A minibinder against a Staphylococcaceae stress protein

The target was a stress protein from Staphylococcaceae, with this sequence: MKIKLLSATILSTTLLLTACGGNEGKNDAQTEQKQKEVTIDTLIKSFDDKGLSVKDVKKMSHEDFGPAPMKSKEAKQFVVEKDMNARLFYYDNENDLKEMKKYYDQLGKESAMLFSHTYAKGKFLIQANGSIDEKVFKKYTDVMDKEIK

The starting design was a 73-residue minibinder: SVYDILKFDNDSEAVNFIKQLDKFVDRQIKKGKSTKKLMQDLIEIIDYFKENDGDPEKIALLKEIYEKAAKAQ

The predicted pose of the binder on its target:
Amino acid sequence: MKIKLLSATILSTTLLLTACGGNEGKNDAQTEQKQKEVTIDTLIKSFDDKGLSVKDVKKMSHEDFGPAPMKSKEAKQFVVEKDMNARLFYYDNENDLKEMKKYYDQLGKESAMLFSHTYAKGKFLIQANGSIDEKVFKKYTDVMDKEIK
Amino acid sequence: SVYDILKFDNDSEAVNFIKQLDKFVDRQIKKGKSTKKLMQDLIEIIDYFKENDGDPEKIALLKEIYEKAAKAQ
Repeated sequence: MKIKLLSATILSTTLLLTACGGNEGKNDAQTEQKQKEVTIDTLIKSFDDKGLSVKDVKKMSHEDFGPAPMKSKEAKQFVVEKDMNARLFYYDNENDLKEMKKYYDQLGKESAMLFSHTYAKGKFLIQANGSIDEKVFKKYTDVMDKEIK
Repeated sequence: SVYDILKFDNDSEAVNFIKQLDKFVDRQIKKGKSTKKLMQDLIEIIDYFKENDGDPEKIALLKEIYEKAAKAQ
């Protein structure tokens, strides 16, 4: 089954359940449920809905992490441009997120070859290949800002 | 060297890292950008691998990337 079909199914089910939620706090419940139901998959769907590239979505393997700390609760990567991936991480623990962001930021400190774009919002971290244009990366972080409270 | 934070658990992780360096160098060459700084960075990375891994196959892969960068000058 293609990831496109799975993502659409998951997002549709989540949105339908949210829309059919109880009337008590309908707007607040939708906002709170939207916040509670924001996941890596719903963010990827939002990227896709905005026309941003999210090709070849996959769960990150141990090899995909390389020497990076593997403390996220969930991690997926997708292709933004040929040979240039972005990765989206979800954390239960704020310190683990900060550790991962620090790791990536330290790698890029003195070499363009090791630089990557990073952005943290809520419990999510996005990391993208440093050869991706900053204006392109901003489009992804703008979606995250809109979706994550 | 700022590369001290690179701690590979196995050969597959290290090889994947080297492949990503290779792709970055290819992109710089395609853009017509200078590779002089990349060559300096690659020397430091090669020294890191000599000191912390010692595997001649990984060092050979890194040297191939260095030579490609040098030919593009």

The binder's opening loop lay against the target's H62, P67 and a helical stretch from Y103 to L114. Its first helix ran from the target's H62 past M113 to D83 and S131, while its second met S111 and M113. All structures and binding outcomes here were computed, and none was tested by experiment. Each step changed the best design so far.

The first step was E13Q, in the binder's first helix, and the variant was predicted to bind tighter than the starting design. E13 had hydrogen-bonded to the target's H62 and rested on G66. Q13 kept those contacts and added hydrogen bonds to the backbone of both residues, probably because an amide can donate to carbonyl oxygens where a carboxylate cannot. The change was kept.

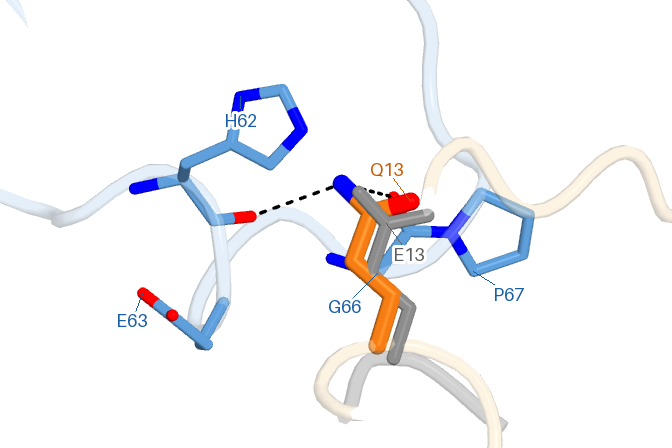
E13Q near the target's H62, E63, G66 and P67, with the old side chain gray, the new one orange and target residues blue. Each close-up shows one of several predicted models, with close polar atoms joined by dashes; the text follows the consensus of the predictions, so the two can differ.

With L42D, in the second helix, the modelled binder seemed to hold the target far less strongly than the best design so far. Both side chains touched the target's M113, but aspartate presumably paid heavily for placing a charge against a greasy methionine. Leucine stayed.

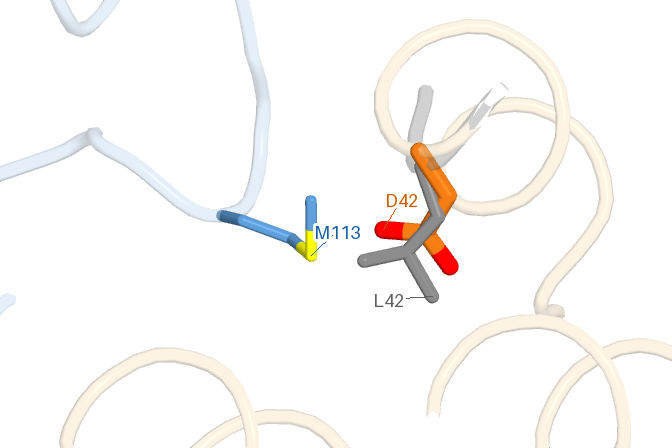
L42D beside the target's M113.

What D9Q produced, in the opening loop, was tighter predicted binding. D9 had both leaned on the target's H62 and hydrogen-bonded to it, whereas Q9 made only the bond. The contacts did not explain the gain, though the extra length may have suited the site. Q9 was carried forward.

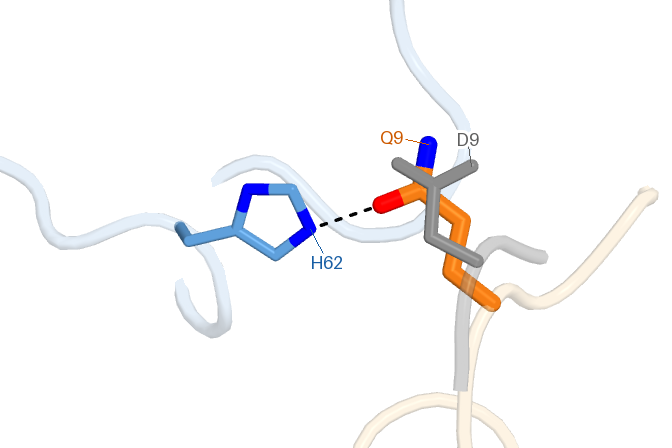
D9Q beside the target's H62.

The complex bearing I5L/N10D/F24Y was also expected to be tighter. In the loop, L5 kept isoleucine's contacts with the target's Y103 and L107, reached Q106 and made a backbone hydrogen bond to Y103. D10 hydrogen-bonded to the target's H62, which N10 had only grazed. In the first helix, Y24 covered the target's A112 and M113 as phenylalanine had. All three were kept, their separate contributions unresolved.

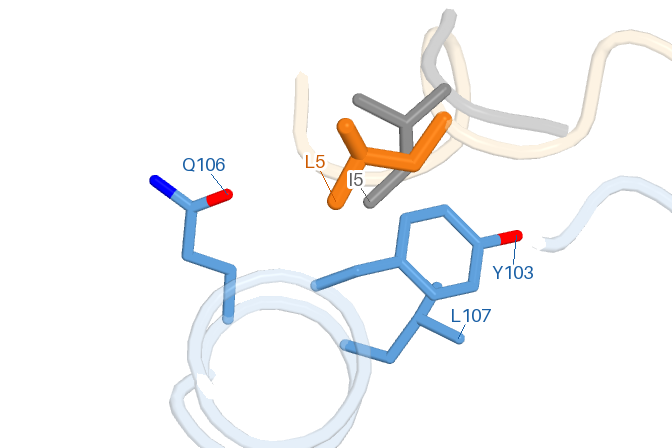
I5L among the target's Y103, Q106 and L107.

Next came Q9E/I45F, computed to bind tighter again. E9 lay against the target's H62, as Q9 by then did. In the second helix, I45 had scarcely reached the target's M113, while the larger F45 settled on L114, plausibly burying more nonpolar surface. The binder's V2 also gained a backbone hydrogen bond to the target's E110. Both changes were retained.

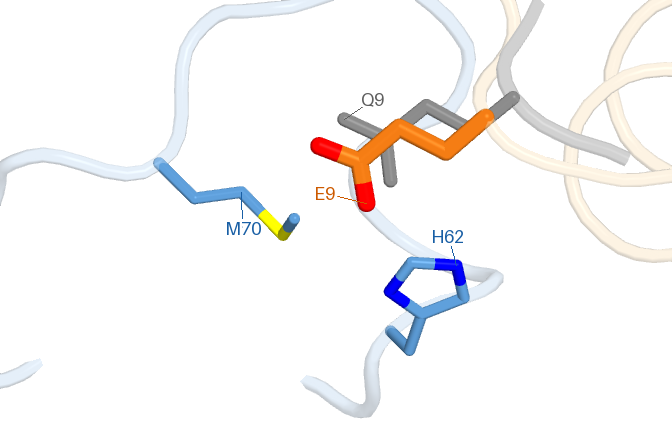
Q9E near the target's H62 and M70.

The reversal E9Q seemed, in the prediction, to bind about as strongly as the best design so far. Either side chain rested on the target's H62, so charge apparently mattered little here, which pointed to I45F as the source of the preceding gain. E9 remained.

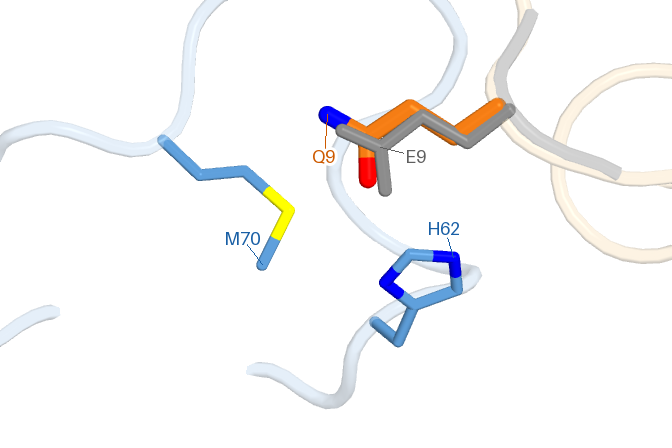
E9Q near the target's H62 and M70.

L5Y/D41L produced much weaker predicted binding. Y5 reproduced leucine's contacts, but L41, in the second helix, traded aspartate's hydrogen bond to the target's S111 for contact with M113. The binder's L6, Y24 and L42 lost their contacts with the target's P67, A112 and M113, respectively. The missing bond, the bulkier ring or both may have unsettled the fit, and neither change was kept.

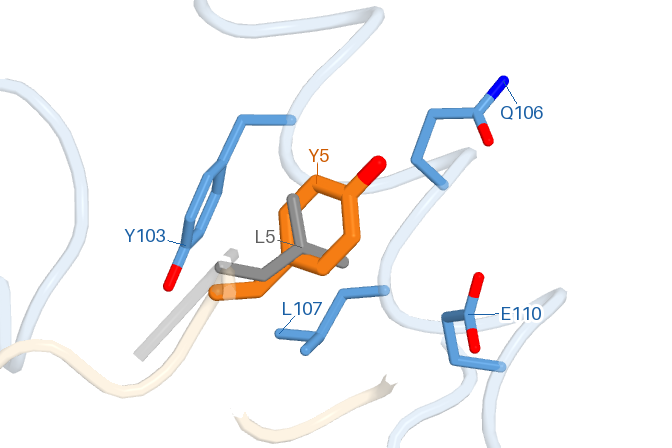
L5Y among the target's Y103, Q106, L107 and E110.

The modelled complex with V2K/F8V, both in the loop, was likely far looser. K2 still touched the target's E110 but lacked the backbone hydrogen bond. V8 reached only the target's P67, where the phenylalanine ring had also covered G66. The binder's L6 and E9 lost contact too, suggesting a less well seated loop despite new contacts along the helices. The pair was discarded.

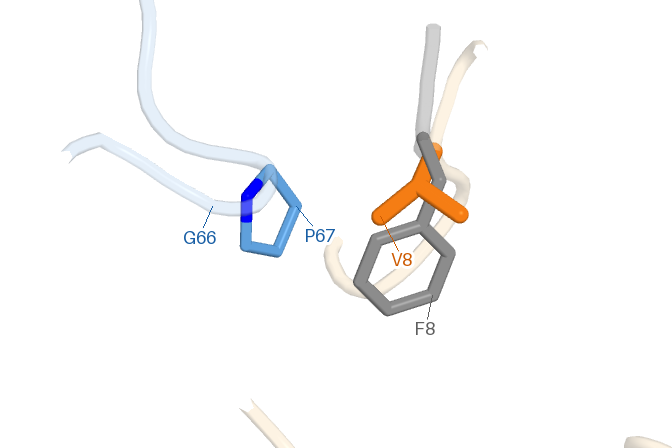
F8V beside the target's G66 and P67.

The K23Q/L38S variant was predicted to bind tighter. In the first helix, Q23 still touched the target's D83 but gave up lysine's salt bridge, which the binder's R27 took over. In the second, S38 kept leucine's contact with the target's M113. The new pairing may have secured the arginine, although neither change was tried alone. Both were carried forward.

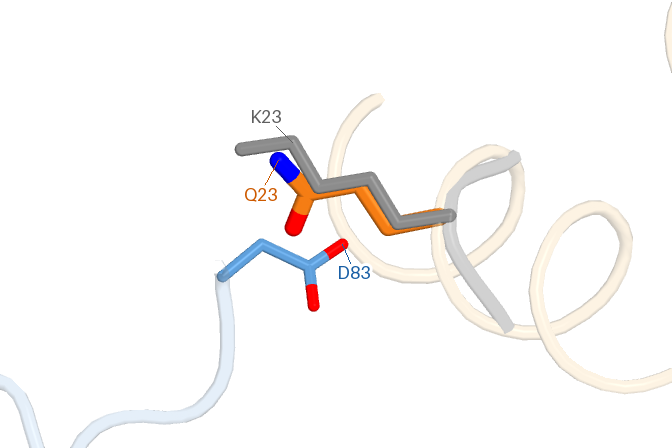
K23Q beside the target's D83.

With E9Y, the binder appeared to hold the target less strongly in the model. Tyrosine hardly met the target's H62, on which glutamate had rested, and the binder's L6, F8 and F17 lost contacts around the target's G66 and P67. A rigid ring seemed to suit this loop poorly, and it was not adopted.

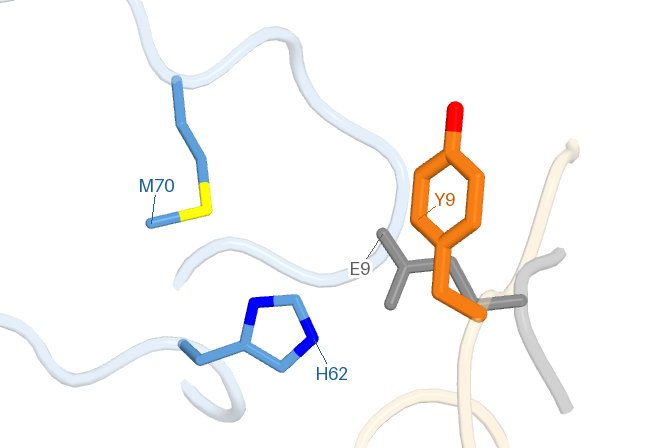
E9Y near the target's H62 and M70.

E9W gave much weaker computed binding. Tryptophan left the target's H62 and only brushed P67. The binder's L6 and F8 again lost contacts, and the hydrogen bond from its D10 to H62 broke. The larger ring probably disturbed the loop further, so E9 stayed.

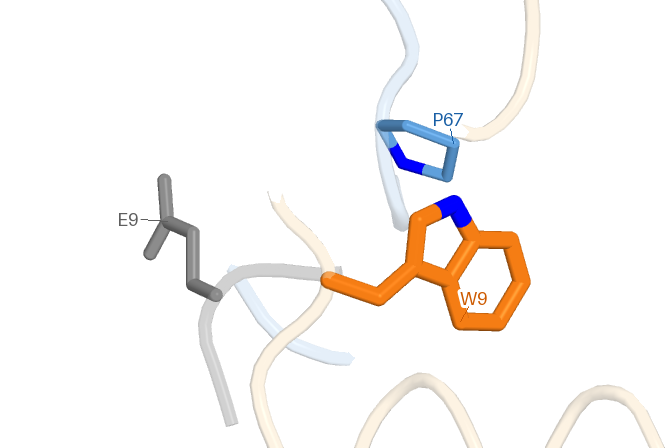
E9W near the target's P67, with the old binder laid onto the new pose.

The complex carrying L6E/N16P/R27S was expected to be far looser. E6 in the loop and P16 in the first helix lost steady contact with the target, where their predecessors had touched P67 and E63. R27 had formed a salt bridge with the target's D83, lain against M84 and hydrogen-bonded to N129 and S131; serine merely skimmed S131. The binder shifted, and its L5 left the target's Y103 and Q106. Any of the changes could have contributed, not least a proline within a helix, and all were dropped.

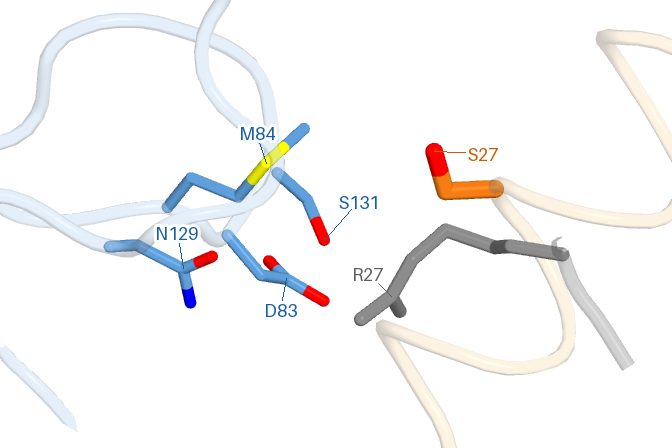
R27S near the target's D83, M84, N129 and S131.

The D10N variant was predicted to bind more weakly. Aspartate's hydrogen bond to the target's H62 vanished, asparagine found no lasting partner, and the binder's L6, F8 and E9 lost contacts. The carboxylate was probably the better acceptor for histidine, suggesting that N10D had helped earlier. D10 was retained.

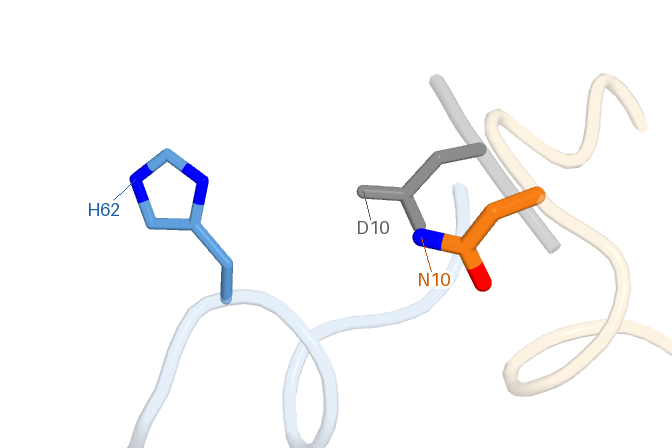
D10N beside the target's H62.

L5Y/E9M/Y24W also seemed to bind less strongly in the calculation. Y5 again matched leucine's contacts, and W24 added a hydrogen bond to the backbone of the target's A112. However, M9 moved from the target's H62 to P67, which the binder's L6 and F8 no longer touched. The disturbed loop may have outweighed the new bond, and the set was discarded.

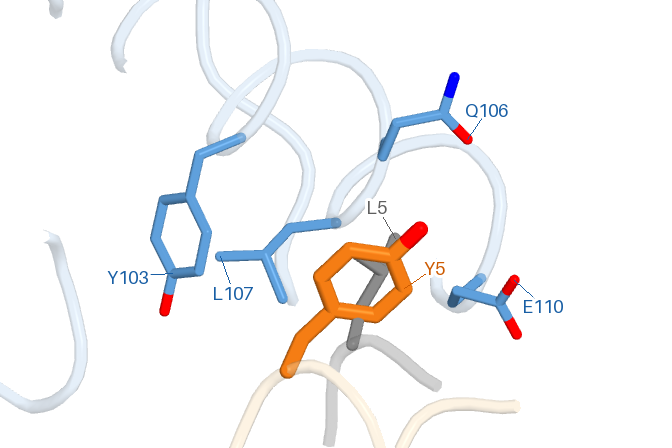
L5Y in the triple variant, among the target's Y103, Q106, L107 and E110.

D41E left predicted binding essentially unaltered. Glutamate preserved the hydrogen bond to the target's S111, touched M113 and bonded to the backbone of A112 and M113. Meanwhile the binder's V2 lost its backbone bond to the target's E110, perhaps offsetting the gains. D41 stayed.

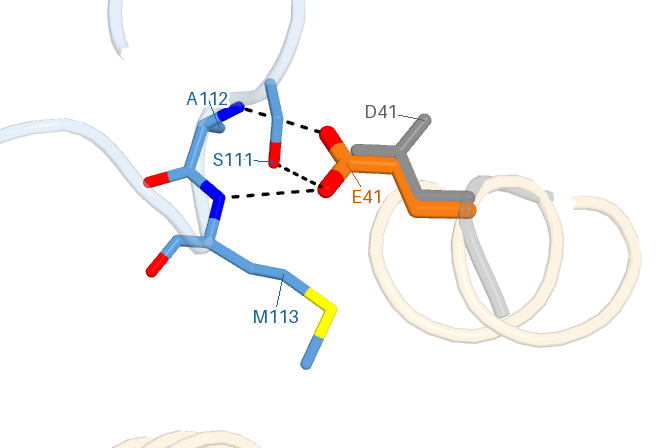
D41E beside the target's S111, A112 and M113.

The modelled complex with N16Y/D41N was likely looser than with the best design so far. Y16 kept asparagine's contact with the target's E63, reached D64 and hydrogen-bonded to R87, while N41 still bonded to S111. Yet the binder's Y24 lost the target's A112, and its R27 lost the salt bridge to D83. New contacts apparently did not repay these losses, and neither change was kept.

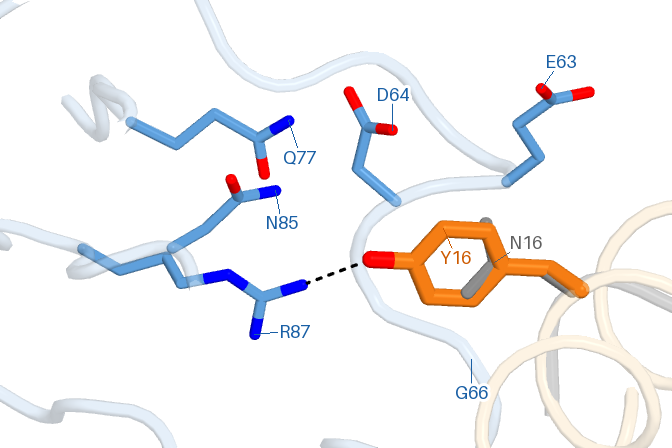
N16Y near the target's E63, D64 and R87.

The best design overall was therefore the one reached with K23Q/L38S. It carried I5L/D9E/N10D/E13Q/K23Q/F24Y/L38S/I45F and was predicted, with a confidently modelled interface, to bind far better than the start.

Its sequence was: SVYDLLKFEDDSQAVNFIKQLDQYVDRQIKKGKSTKKSMQDLIEFIDYFKENDGDPEKIALLKEIYEKAAKAQ

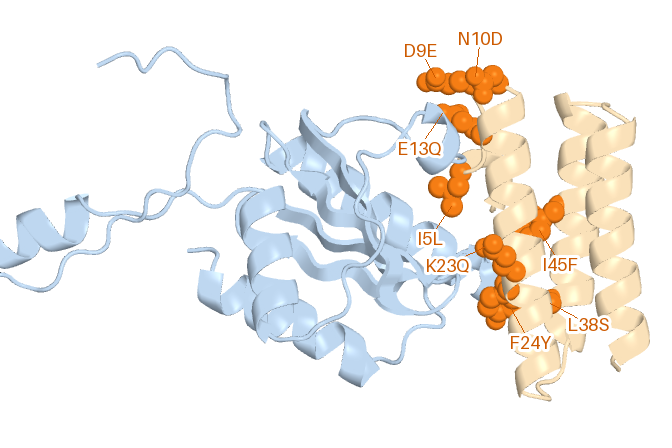
The whole final complex, with the target pale blue, the binder pale orange and side chains that differ from the start as orange spheres.

Around the target's H62, the predictions favored a binder with an amide at position 13, aspartate at 10, and glutamate or glutamine at 9, where aromatic rings did poorly. At the target's M113 and L114, they favored nonpolar cover, notably from the binder's L42 and F45, and strongly disfavored aspartate at 42. Either acid served at binder position 41, facing the target's S111.

On less direct evidence, from changes made in groups, the predictions favored keeping the binder's V2 against the target's E110, L5 against Y103 and L107, L6 and F8 over P67, Y24 on A112 and M113, and R27 between D83 and S131. They argued against changes that unseated the opening loop, even when new contacts appeared elsewhere.